# Nanobody variants against a DnaK suppressor-like domain

The target comes from a Thiothrix protein containing a DnaK suppressor protein-like N-terminal domain. The site spans helical stretches and the loop between them, and the binder is a 116-residue nanobody.

Target sequence: MNNQTRQPATRAELEALETELVKREQKLVADLQGTHDKDLEEQAIERQTDEVWDALLIQTRNELAEVRAALLRLQ

Starting design: QLQLVESGGGLVQAGGSLRLSCTASGSYSNIGWFRQGPGKEREFVAVILVDADFTYYVDSVKGRFTISRDNAKNTLYLQMNSLKSEDTAVYYCAAKGPDGDSRWYWGKGTRVTVSS

Computed backbone of the complex, before any changes:
């Protein structure tokens, strides 16, 4: 495929996206570990953010799986 | 202590637009917007993960709301377009502290009322 279509499906673009998604996954995992402090009153607030972060982590892992599948198709 | 001050709330007709601002007094690692509608639990709206340079929105606002920052002013924005009555809520700016500070800091909120 030539670059005239300007699609972000090149191997280099997919590899860059994979790198970004891995960084995002690592950030989300670290954030979730840090939200388990022992302050009981903060636990209710932590549950709200934990639910959002968990959903975002799942979405990030799904996107990563799609990018990796696309990379396999380009081999 | 990180302090967050929201502004820009008000009364707006359905279909209209409003821009919220939140000025932060210091550094943070995540910053975003939550909201609480009448008789509802506080819910997530949008966040920026600063270190990952990534934004994320709840599905109900995708395509209508845009989160952004002006780093020179240490200010977070929420541009809200195509407003609906279900967007009526108190909007809270929230940020996680820097350097592994696990606490979330919250503003006092700014009220948005969307009338039909």

Numbering is sequential along each chain, not by an antibody scheme. The target offers basic K23, R24 and K27, acidic D31, E46 and D50, a loop around G34, and a nonpolar surface including L28, I45, V52, W53 and L56. All structures and outcomes here are computed, not measured, and real binding may differ. Each trial edits the working design, the best binder so far.

## The helical face around target W53 and D31

Trial 1. My guess from the prediction is that V47R greatly weakens binding. Binder V47, at the base of CDR2, rests against target W53, and the variant has no reliable pose. A long, charged arginine probably fits poorly where a small hydrophobic group meets the ring.

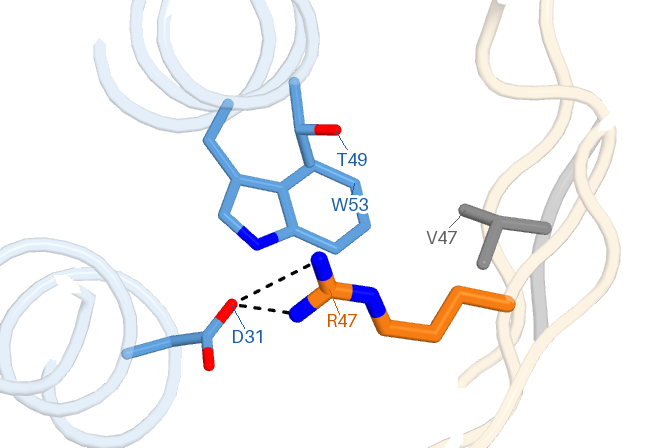
V47R beside target D31, T49 and W53, with the old side chain gray, the new one orange and target residues blue. Each close-up shows one of several predicted models, with close polar atoms joined by dashes; only those that persist from model to model count as bonds in the text.

Trial 2. Versus the working design, S29N/L49V is predicted to bind worse. Binder S29 only grazes target K27, while binder L49 lies against target L28 and W53. The variant cannot be placed with confidence. Lost reach at position 49 is a plausible cause, but the edits are not separated.

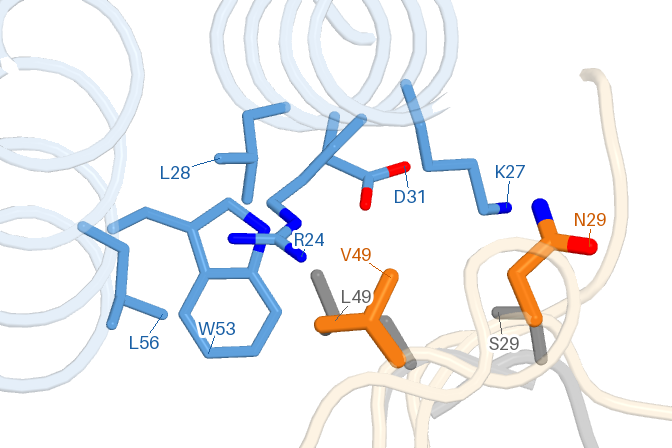
L49V and S29N near target K27, L28, D31 and W53.

Trial 3. For the binder carrying N30E/A52V/W104F, predicted association is about on par with the working design, which stays. Binder N30, in CDR1, hydrogen-bonds to target K27 and D31. Glutamate forms a salt bridge to K27 and a hydrogen bond to target W53, but brings negative charge near D31. Binder V52 adds target K23 to its R24 contact, and binder F104 still covers target T49 and W53. Gains and costs may cancel.

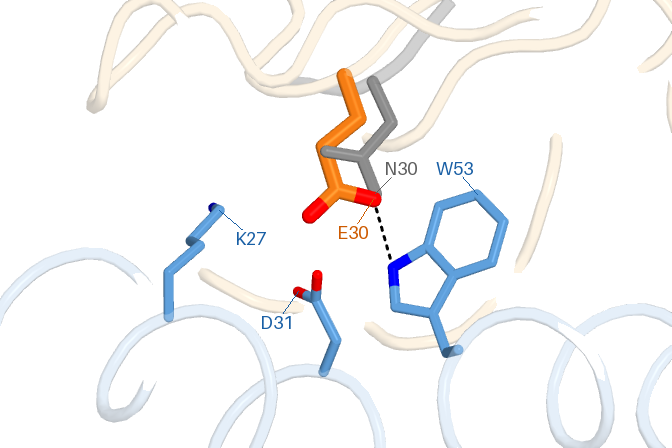
N30E with target K27, D31 and W53.

Trial 4. I expect F54Q/K96N/S102K to leave binding roughly unchanged, and it is not kept. Binder Q54 retains the contacts with target R24 and L56. Position 96 loses its salt bridge to target D31, and position 102 trades a hydrogen bond to target G34 for contact with D31. The pose shifts, parting binder N30 from target K27 and bringing binder F34 and R42 onto target I45, which may compensate.

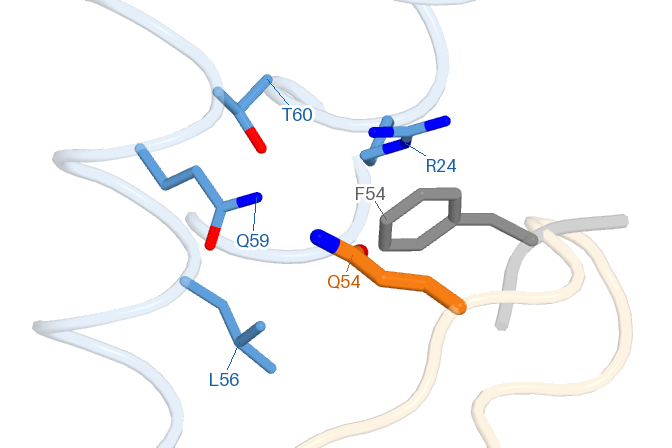
F54Q with target R24, L56, Q59 and T60.

Trial 5. Versus the working design, N30M is predicted to bind far worse. No dependable pose emerges. Methionine cannot reproduce the amide's hydrogen bonds to target K27 and D31, which suggests that this charged patch needs a polar partner.

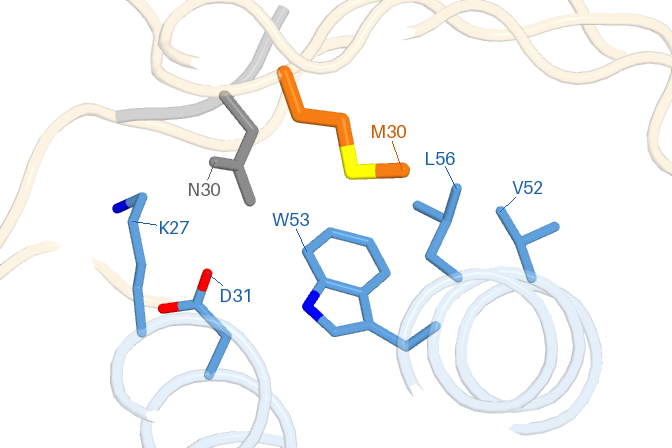
N30M near target K27, D31 and W53.

## The rim of the site and the target loop

Trial 6. With S102Q, modelled association is about level with the working design, so serine stays. Binder S102, in CDR3, hydrogen-bonds to the backbone of target G34, whereas glutamine simply leans on that residue. New contacts elsewhere, including a hydrogen bond from binder W104 to target T49, bring no clear net benefit.

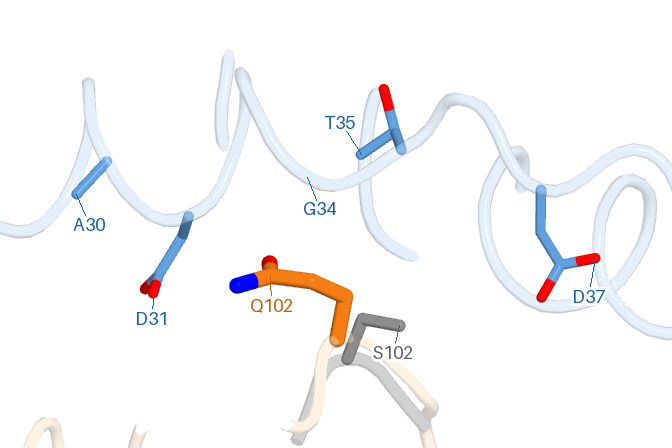
S102Q near target D31, G34 and T35.

Trial 7. My reading of the prediction is that A52V greatly strengthens binding. Alanine in CDR2 reaches only target R24, while valine meets K23, R24 and K27. These basic residues have long hydrocarbon stems, which a branched nonpolar group probably covers better. Nearby, binder L49 gains contact with target K27, and binder D51 forms a salt bridge to it. A52V is carried forward.

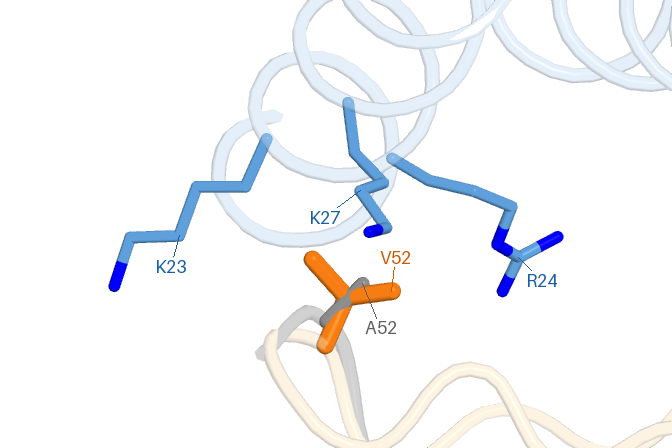
A52V with target K23, R24 and K27.

Trial 8. Versus the working design, D101S/S102R is predicted to bind better. Binder position 101 has no lasting target contact before or after. S102 only skims the target loop, but arginine hydrogen-bonds to the backbone of target D31, L32 and Q33 and forms salt bridges with E46 and D50. Its broad, positive tip seems well suited to these oxygens, although removing the negative charge at 101 could also help. Both edits are kept.

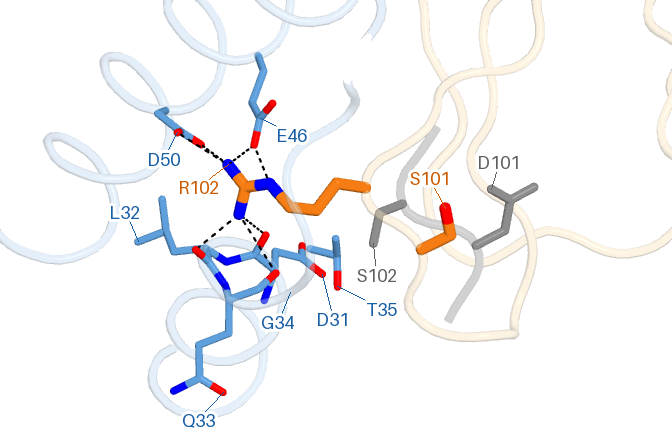
S102R and D101S with target D31 through T35, E46 and D50.

Trial 9. For the binder carrying V47D/R102K/R103K, predicted association is disfavored relative to the working design. Binder D47 still meets target W53, but sets a carboxylate against a largely nonpolar ring. Binder K102 keeps the salt bridge to target D50 and loses the one to E46, while binder K103 preserves the pairing with target D37. Either of the first two edits could explain the decline.

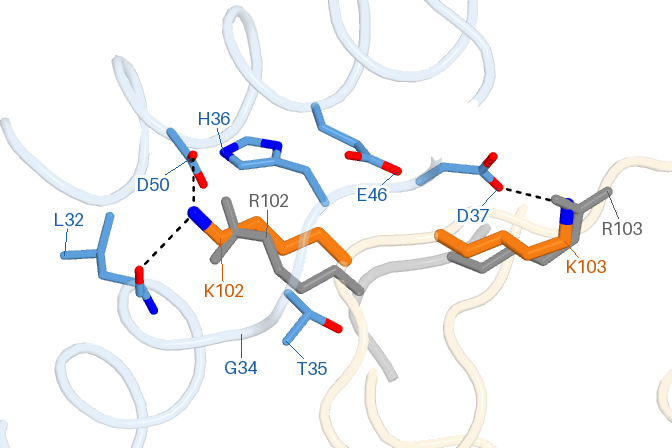
R102K and R103K near target H36, D37, E46 and D50.

## Polar contacts around target K27 and D31

Trial 10. My guess, on the computed result, is that N30D weakens binding. Aspartate is nearly the same size as asparagine and makes a salt bridge to target K27. However, it replaces the hydrogen bond to target D31 with a close approach of like charges, which probably outweighs that gain.

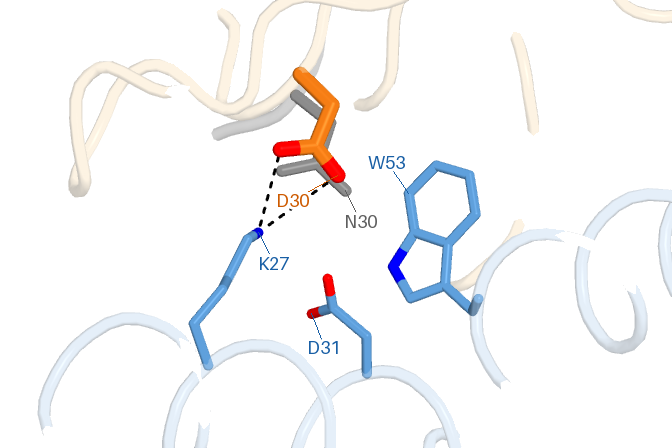
N30D with target K27, D31 and W53.

Trial 11. Compared with the working design, R102Y is expected to bind worse. Tyrosine lies along target D31, Q33 and G34 and hydrogen-bonds to the Q33 backbone. A neutral ring cannot keep the salt bridges to target E46 and D50, and binder framework contacts with target I45 and Q48 also lapse. Both losses may matter.

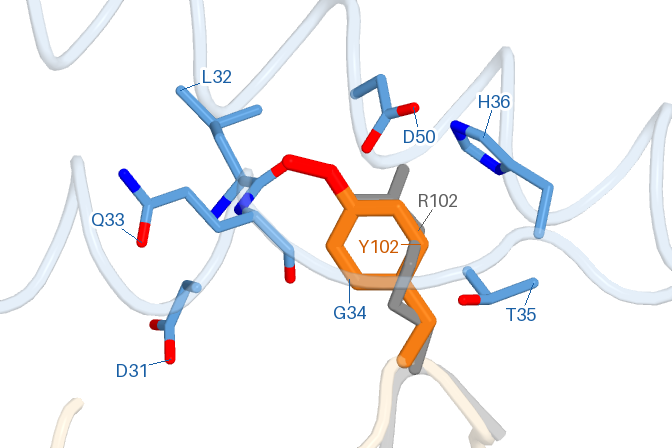
R102Y near target D31, Q33, G34 and D50.

Trial 12. For the binder carrying S29N/N30K/V52N, modelled association is strongly disfavored. Binder N29 makes no stable contact. Binder K30 pairs with target D31 and touches W53, but gives up the bond to K27. Binder N52 merely brushes target R24, where valine covered the basic stems. That loss fits trial 7, though the blame cannot be assigned to one edit.

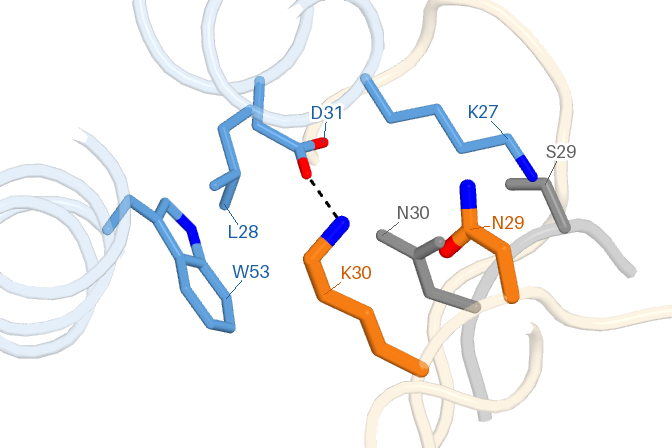
N30K and S29N with target K27, L28, D31 and W53.

## The nonpolar patch and its charged borders

Trial 13. I expect S29T/Y56F/K96Q to strengthen binding. Binder F56 sits against target V52 and L56 as tyrosine did, and dropping the hydroxyl may suit these nonpolar neighbors. Binder positions 29 and 96 stay marginal. Binder R102 gains contact with target D31 and W53 but loses its E46 salt bridge and L32 hydrogen bond. The contacts do not clearly explain the improvement. All three edits are carried forward.

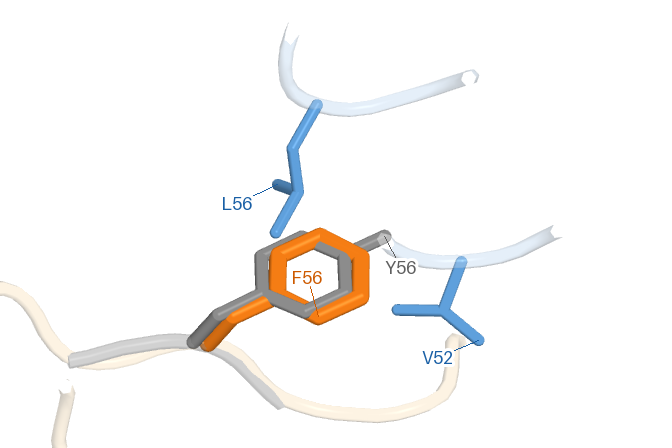
Y56F with target V52 and L56.

Trial 14. Versus the working design, L49K/D51G is predicted to bind far worse. Binder K49 still touches target W53 and forms a salt bridge with D31, but leaves K27. Glycine removes the salt bridge from binder D51 to target K27, and binder N30 loses its bond there too. The new charge pair apparently cannot repay the loosening around target K27.

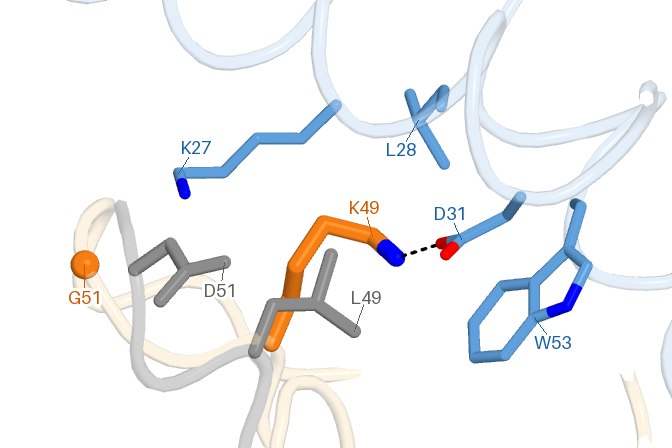
L49K and D51G with target K27, L28, D31 and W53.

Trial 15. With R102L, computed association is less favorable than for the working design. Leucine keeps much of the contact with the target loop, including the main-chain hydrogen bond to T35, but loses the salt bridge to target D50. As with tyrosine, filling the space seems insufficient without the charge.

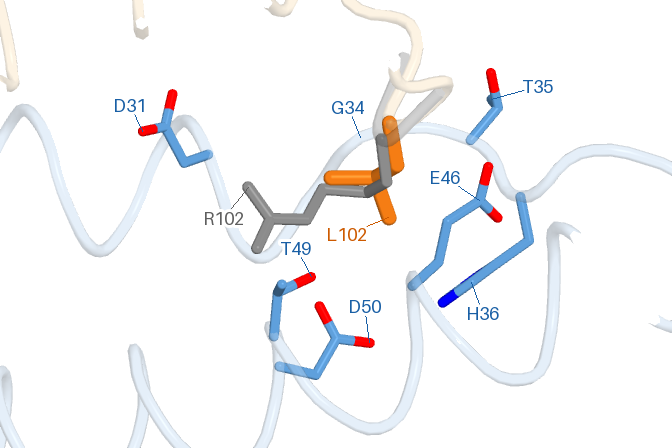
R102L near target G34, T35, H36, E46 and D50.

Trial 16. My guess from the modelling is that L49N/F54M sharply weakens binding. In the working design, binder L49 covers target K27 and W53, and binder F54 covers target R24 and L56. The variant has no trustworthy pose. A polar amide and a flexible chain may disrupt this nonpolar surface, but their shares are unknown.

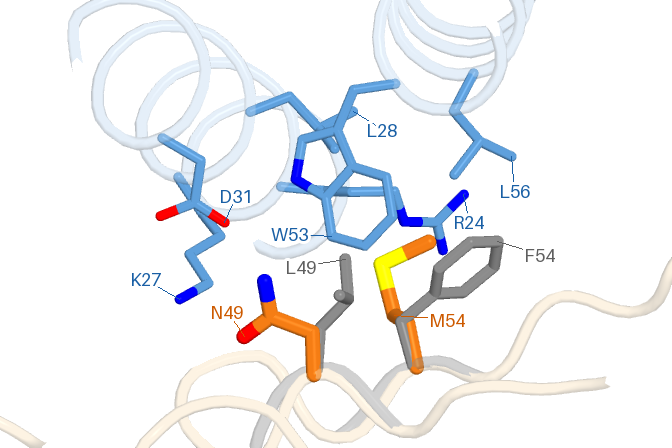
F54M and L49N laid onto the earlier design's pose, near target R24, K27, W53 and L56.

Trial 17. Versus the working design, L49V/F54L is predicted to bind worse. Both positions keep their partners, and binder L54 also reaches target L28. However, binder N30 loses its bond to target K27, and binder R102 leaves target D31 and W53. Smaller side chains may alter the fit even when they remain hydrophobic.

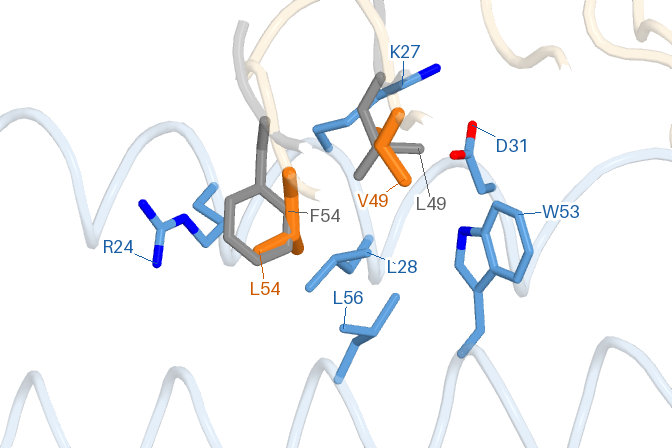
L49V and F54L with target R24, K27, L28, W53 and L56.

## The whole interface

The best design comes from trial 13. It carries S29T/A52V/Y56F/K96Q/D101S/S102R and is predicted to bind far better than the start, with a confidently modelled interface.

Final design: QLQLVESGGGLVQAGGSLRLSCTASGSYTNIGWFRQGPGKEREFVAVILVDVDFTFYVDSVKGRFTISRDNAKNTLYLQMNSLKSEDTAVYYCAAQGPDGSRRWYWGKGTRVTVSS

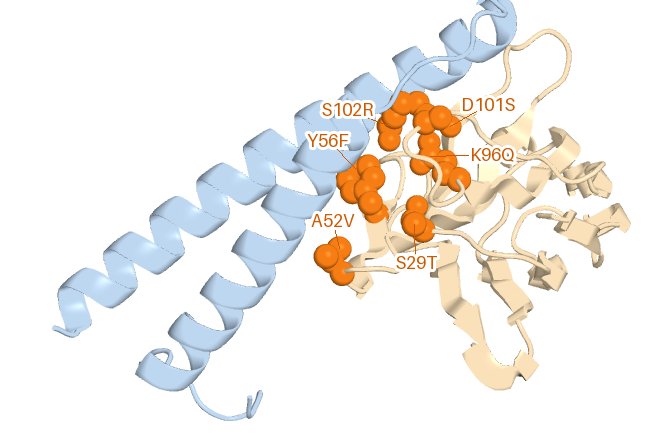
The final complex, with the target pale blue, the binder pale orange and side chains that differ from the start as orange spheres.

The predictions favor a hydrophobic binder surface along the helices: V47, L49 and W104 against target W53, F54 and F56 against target L56, and F34 and W106 against target I45. Valine at binder position 52, over the stems of target K23, R24 and K27, is the only gain isolated to a single edit.

At the polar contacts, they favor a neutral amide at binder position 30 between target K27 and D31, and arginine at 102 reaching the target loop and D50. Binder D51 supplies a further charge pair with target K27.

They disfavor arginine at binder position 47, methionine or aspartate at 30, and tyrosine or leucine in place of R102. Combined edits also suggest avoiding aspartate at 47, smaller or polar residues at 49, and asparagine at 52. A new salt bridge alone is a poor guide to predicted binding when it displaces neighboring contacts or brings like charges together.